Mutating a minibinder against a Methylococcaceae transporter associated domain

The target is a transporter associated domain-containing protein from Methylococcaceae, possibly just one domain of it.

Target sequence: MEGLVTLSDVLKAIIDDIPILDNDLDPDVVEREDGSWLVDGGLSIQRLKLVTGMEGQLPGESGNSFNTVSGFILFYLEKIPRVADHFTYEEWYFEVVDIDGMRIDKVLIARHH

Starting binder: QSVFEVRKERALRFIRKAKNKSEALERKGWIVENYYEYMDSPENEEKFREALLETLKEVLKIIKEINQ

A model of the two together, with the target as the first chain:
């Protein structure tokens, strides 16, 4: 009896054969020359803290209100976001720089001293 | 208080801030499109889907009660 090949098996073989591309093509976080970060709205809060050195709990984090940067911004703003909406929490500045449909797509984050 | 109860309360608060029914419907769209960003793992997808449906039932009750 011959074995069966599923669509899942084919996809795994294709994925395993695709070379790993440089993240520069579409990175989910980019540090800018001025020290600010341009991040995807879907970036996890854990990765945000790792990349930026942000410490402590964000408002709502201990209550598990969000997992991502966009989730935090929606929590904090409590309104439908628009491009250029911004706020500061402690020394950290957050600005919505791109919205795609009903999703916050790109966020600018900076540390003010 | 469970993760899903916290997220339901957040969604209801977000809807209650709407100024009129039209804005409330737009806010509902944002809840639906962004609800999956609150998942902590793929293993919880079924529970997450059930919580979303429960949340949307409550959201629709609030919207129905809004006077234009």
């Amino acid at each position: 009896m011959e074995g069966l090949v599923t669509l899942s098996d084919v996809l795994k073989a294709i994925i395993d054969d695709i070379p790993i591309l440089d993240n520069d093509l579409d990175p989910d976080v980019v540090e800018r020359e001025d020290g600010s970060w341009l991040v995807d709205g879907g970036l996890s809060i854990q990765r945000l803290k790792l990349v930026t050195g942000m410490e402590g709990q964000l408002p709502g984090e201990s209550g598990n209100s969000f997992n991502t940067v966009s989730g935090f911004i929606l929590f904090y703003l409590e309104k439908i976001p628009r491009v250029a909406d911004h706020f500061t929490y402690e020394e950290w500045y957050f600005e919505v720089v791109d919205i795609d449909g009903m999703r916050i797509d790109k966020v600018l984050i900076a540390r003010h001293h | 208080q469970s993760v899903f109860e916290v997220r339901k309360e957040r969604a209801l608060r977000f809807i209650r801030k709407a100024k009129n029914k039209s804005e409330a419907l737009e806010r509902k769209g944002w809840i639906v499109e962004n609800y999956y960003e609150y998942m902590d793992s793929p293993e919880n997808e079924e529970k997450f889907r059930e919580a979303l449906l429960e949340t949307l039932k409550e959201v629709l009750k609030i919207i129905k009660e809004i006077n234009q």

All structures and binding effects here are computed estimates, untested by experiment.

With V3A+F14L+E33Q, the first step, the modelled complex seemed far more loosely bound. In the binder, Val3 and Phe14 on helix 1 had touched the target's Asn64 and Glu78/Lys79 respectively, while Glu33 on helix 2 met its Met102. Smaller side chains at 3 and 14 may have covered too little surface, but no reliable pose emerged to check.

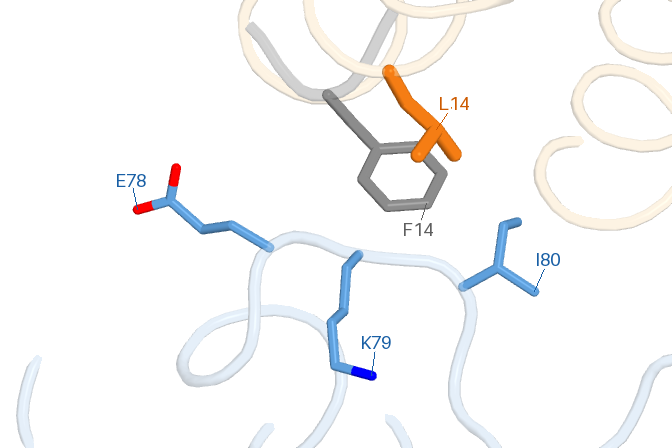
F14L beside target Glu78, Lys79 and Ile80, with the old side chain gray, the new one orange and target residues blue. Each close-up shows one of several predicted models, with close polar atoms joined by dashes; some don't hold up in repeat predictions, and the text doesn't count them.

The thing to know about R10V+I31A+Y35F is that it strengthened the predicted interaction. On binder helix 1, Val10 gave up arginine's hydrogen bonds to the target's Ser65 and Gly71 backbone but lay against Ser65 and Phe75. On helix 2, where neither old residue had made steady contact, Ala31 grazed target Leu74 and Phe35 settled against Leu74 and Phe75. Binder Phe14 also reached Leu74. Nonpolar side chains probably suited this greasy patch, though no single mutation can be credited. This became the baseline.

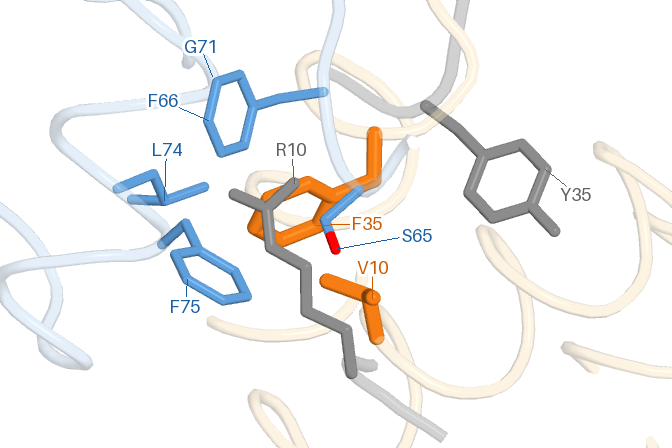
R10V and Y35F with target Ser65, Gly71, Leu74 and Phe75.

R27E+G29Y, next, sharply weakened predicted affinity. Arg27 on binder helix 2 had hydrogen-bonded to the target's Glu78 backbone and leaned on Ile80, while Gly29 just brushed Met102. The placement became uncertain. Glutamate cannot donate that bond and might be repelled by Glu78, and tyrosine may have been too bulky.

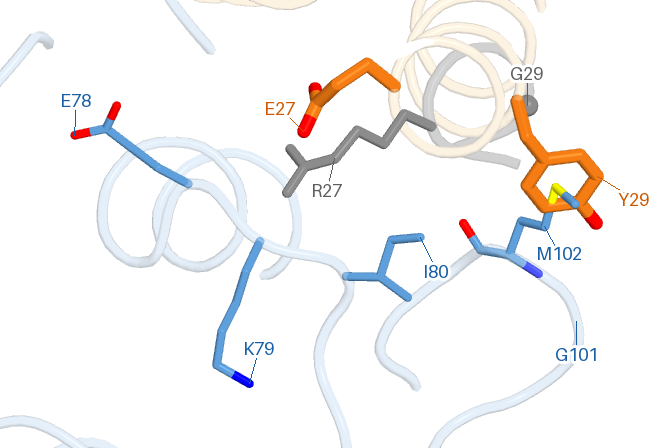
R27E and G29Y overlaid on the earlier pose, near target Glu78, Ile80 and Met102.

For the W30M+E65S variant, the computed strength of binding shrank greatly. Trp30 on binder helix 2 had spanned the target's Leu74, Ile80, Pro81, Ile99, Met102, Arg103 and Ile104, whereas binder Glu65 on helix 3 had no lasting contact. No dependable pose remained, and losing the broad indole ring was the likelier cause.

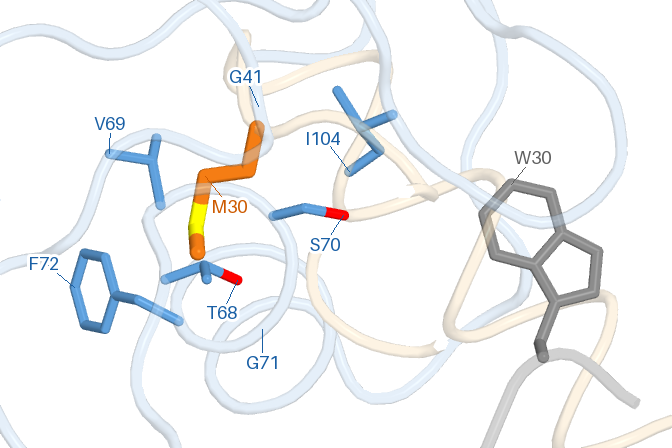
W30M overlaid on the earlier pose, with target Thr68, Ser70, Gly71 and Ile104.

Introducing F14L+E26L+W30Y gave much looser predicted binding. Binder Phe14 had covered the target's Leu74 and Glu78 through Ile80, and Glu26 on helix 2 had also touched Ile80. The model could not place this variant convincingly. Shrinking both Phe14 and Trp30 plausibly left the hydrophobic surface underfilled.

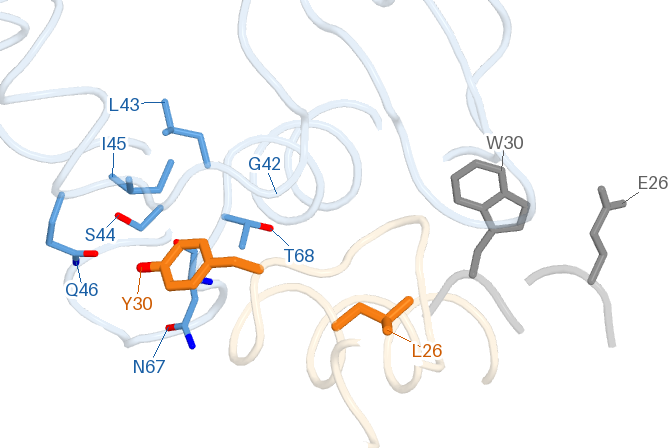
W30Y and E26L overlaid on the earlier pose, with target Leu43, Ser44, Asn67 and Thr68.

With R13Y+F14V+F35W, the modelled complex seemed much less tightly bound. Arg13 on binder helix 1 had only skimmed target Phe75, but Phe14 and Phe35 shared Leu74. Valine may have been too short and tryptophan too large, though there was no trustworthy pose to tell.

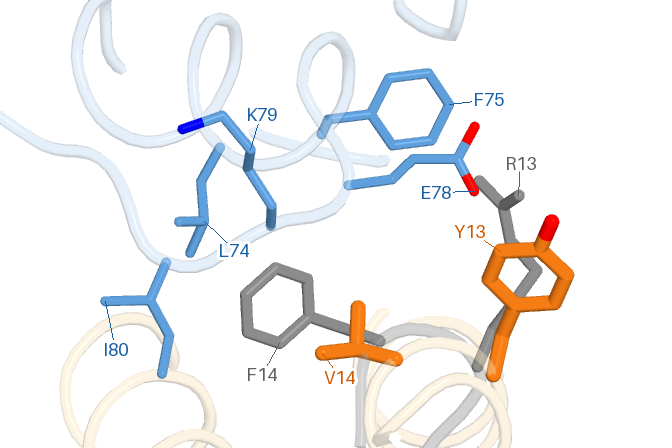
F14V and R13Y overlaid on the earlier pose, near target Leu74, Phe75 and Glu78.

R7S+N34I greatly weakened the predicted interaction. Arg7 on binder helix 1 had hydrogen-bonded to the target's loop at Asn64, Ser65 and Asn67. Asn34 on helix 2 had bonded to target Ser70 and the Met102 backbone while touching Leu74. The pose became doubtful, perhaps because serine lacks arginine's reach and isoleucine's side chain cannot hydrogen-bond.

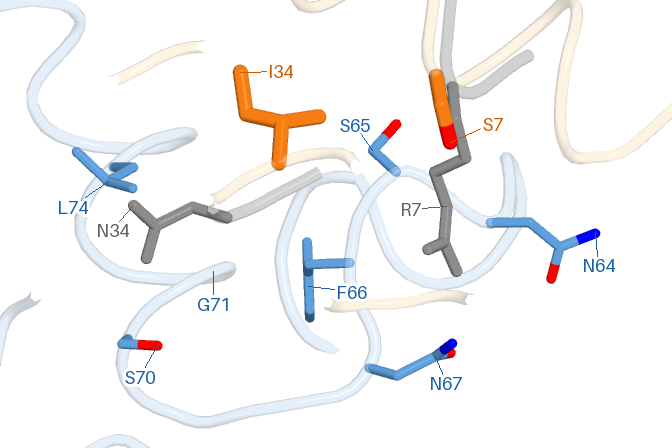
R7S and N34I with target Asn64, Ser65, Asn67, Ser70 and Leu74.

R27Y+E33Y cut predicted affinity severely. It removed binder Arg27, with its bond to the target's Glu78 backbone, and put a ring where Glu33 had rested against target Met102 and Arg103. The lost bond or crowding could be responsible, but no credible pose was found.

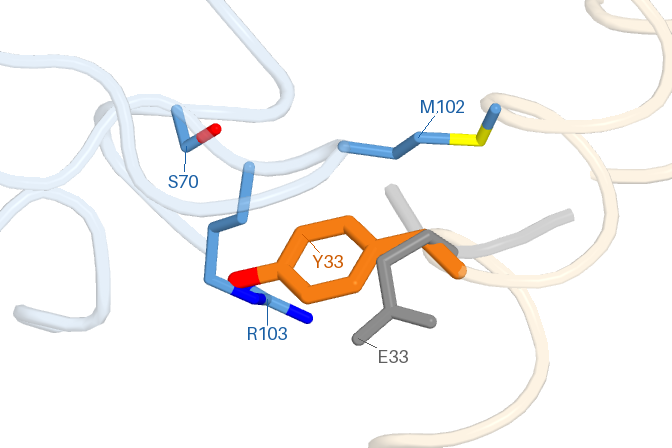
E33Y overlaid on the earlier pose, beside target Ser70, Met102 and Arg103.

For F4Y+W30M+E37P, computed binding strength fell a long way. Binder Met30 kept the target's Leu74, Pro81 and Met102 but lost Ile80, Ile99, Arg103 and Ile104, suggesting that a thin, flexible chain could not replace the indole. Pro37, in the loop after helix 2, dropped glutamate's hydrogen bonds to target Asn67 and Thr68. Binder position 4 made no steady contact either way.

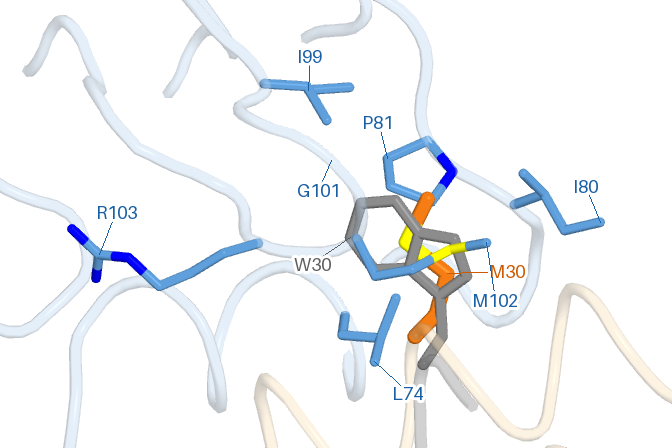
W30M among target Leu74, Ile80, Pro81, Ile99 and Met102.

Introducing V32I+E33S gave tighter predicted binding. On binder helix 2, Ser33 still touched target Met102 and gained a backbone hydrogen bond to Arg103, which binder Glu37 now also lay against. A smaller residue may have let this edge sit closer. Position 32 had no stable target contact before or after, so any contribution was probably indirect. Both mutations joined the baseline.

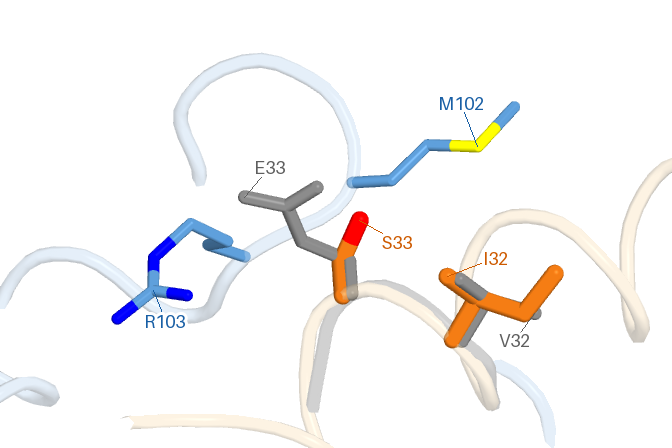
E33S and V32I near target Met102 and Arg103.

With F14I+E37K+Y38W, the modelled complex seemed far looser. Besides removing the binder's Phe14 ring, this reversed the charge of Glu37, which had formed a salt bridge with target Arg103, and enlarged loop residue Tyr38 beside target Thr68. Lost packing and charge repulsion were both plausible, with no settled pose to separate them.

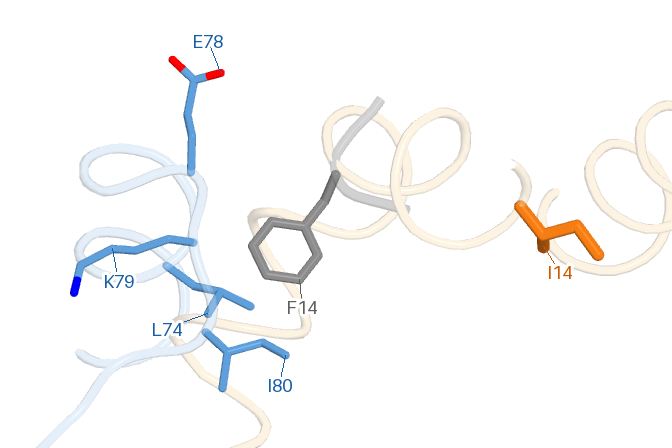
F14I overlaid on the earlier pose, near target Leu74, Glu78, Lys79 and Ile80.

The thing to know about L25I+W30F+L56R is that it weakened the predicted interaction drastically. Binder Leu25 (helix 2) and Leu56 (helix 3) had made no steady target contact, and the variant could not be positioned reliably. Phenylalanine may have filled too little of Trp30's site, or a charge at 56 may have disturbed the binder's fold.

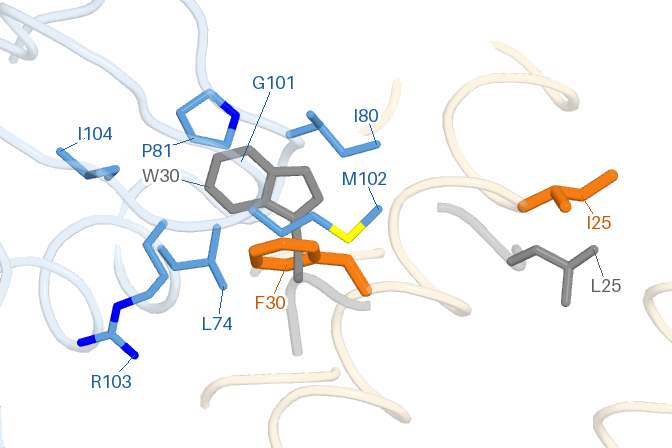
W30F and L25I overlaid on the earlier pose, with target Leu74, Ile80, Pro81 and Met102.

V10Q+F14V+G29S lowered predicted affinity steeply. It made binder position 10 polar beside target Phe75, shortened Phe14 beside Leu74 and added a side chain near Met102. The first two changes probably eroded the nonpolar contact, although the pose was too uncertain to confirm it.

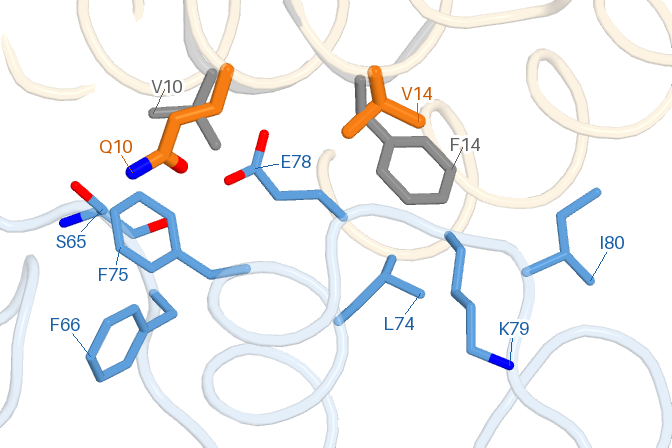
F14V and V10Q overlaid on the earlier pose, near target Ser65, Leu74, Phe75 and Ile80.

For W30L+E37D, the computed strength of binding dropped heavily. Binder Leu30 held the target's Ile80, Pro81 and Met102 but missed Leu74, Ile99 and Arg103. Asp37 kept the hydrogen bond to target Thr68 while losing the Asn67 bond and the Arg103 salt bridge. Both replacements preserved the general chemistry but apparently lacked the reach.

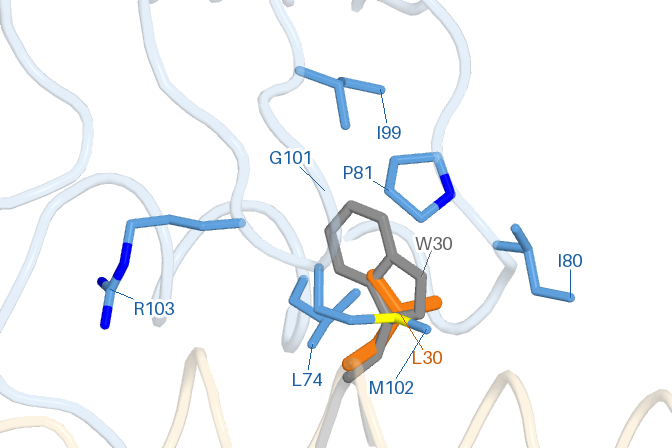
W30L among target Leu74, Ile80, Pro81, Ile99 and Met102.

Introducing F14Y+E23R+A31R gave far looser predicted binding, with no convincing placement. Binder Glu23 and Ala31, on helix 2, had lightly touched the target's Ile80 and Leu74 respectively. Arginines there, along with a hydroxyl on the Phe14 ring, may have brought too much bulk and polarity to a hydrophobic surface.

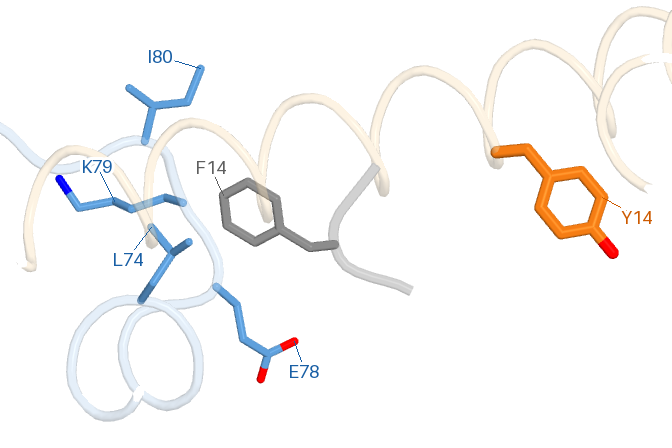
F14Y overlaid on the earlier pose, near target Leu74, Glu78, Lys79 and Ile80.

With R13Q+F14I+E37P, the modelled complex seemed much more weakly held. Binder Arg13 had been only marginally in contact with target Glu78, so suspicion fell on losing the Phe14 ring or Glu37's polar bonds. The pose was again unresolved.

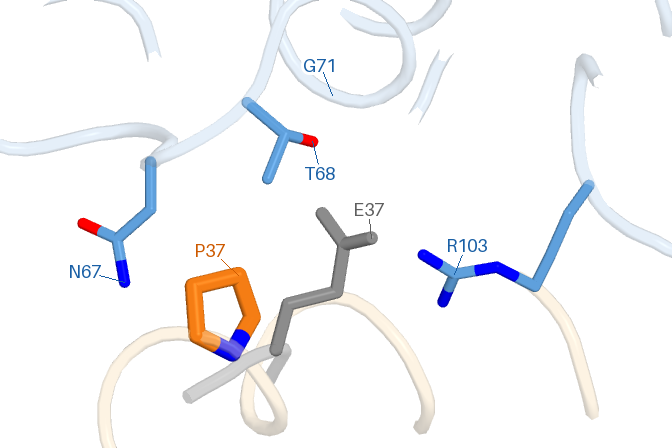
E37P overlaid on the earlier pose, beside target Asn67, Thr68 and Arg103.

R7P+E37P left the predicted interaction about the same. Binder Pro7 merely touched target Ser65 and Pro37 touched Thr68, with the old hydrogen bonds and salt bridge gone. The pose shifted: binder Phe4 and Glu5 picked up the target's Asn67, Glu5 also met Asn64, and Trp30 slipped off Leu74. The new contacts may have compensated, which would point to the partner mutations in the earlier steps that changed Arg7 or Glu37. The baseline was retained.

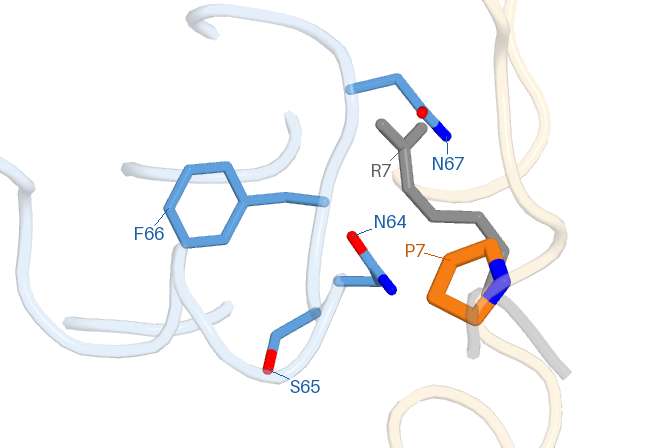
R7P with the old binder overlaid on the new pose, beside target Asn64, Ser65, Phe66 and Asn67.

The best design overall was R10V+I31A+Y35F+V32I+E33S, predicted to bind far better than the start, with a confidently modelled interface.

Final binder: QSVFEVRKEVALRFIRKAKNKSEALERKGWAISNFYEYMDSPENEEKFREALLETLKEVLKIIKEINQ

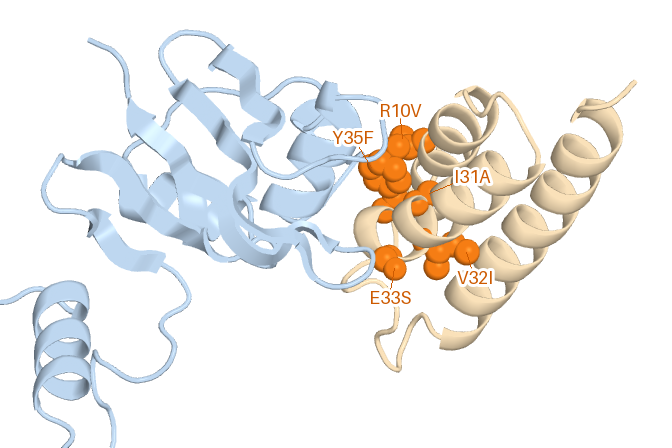
The final complex, with the target pale blue, the binder pale orange and side chains that differ from the start as orange spheres.

For this target, the predictions favor a hydrophobic center with a polar rim. Binder position 30 suits tryptophan, broad enough to span the target's Leu74, Ile80, Pro81, Ile99 and Met102, and position 14 suits phenylalanine against Leu74 and Glu78 through Ile80. Every variant replacing either was predicted to bind far worse, though all carried other mutations. Nonpolar Val10 and Phe35, with small Ala31, complete the cover over the target's Leu74 and Phe75.

Around the rim, the models favor binder Arg27 donating to the target's Glu78 backbone, Lys17 pairing with Glu78's charge, Asn34 bonding to Ser70 and Met102, and a small Ser33 beside Arg103. Binder Arg7 and Glu37 make good polar contacts but appear replaceable, at least together and with a shifted pose. The predictions argue against shrinking the central aromatics and, more tentatively, against adding bulk at 29, 31 or 33, putting polar groups on the hydrophobic patch, or placing like charges next to the target's Glu78 or Arg103.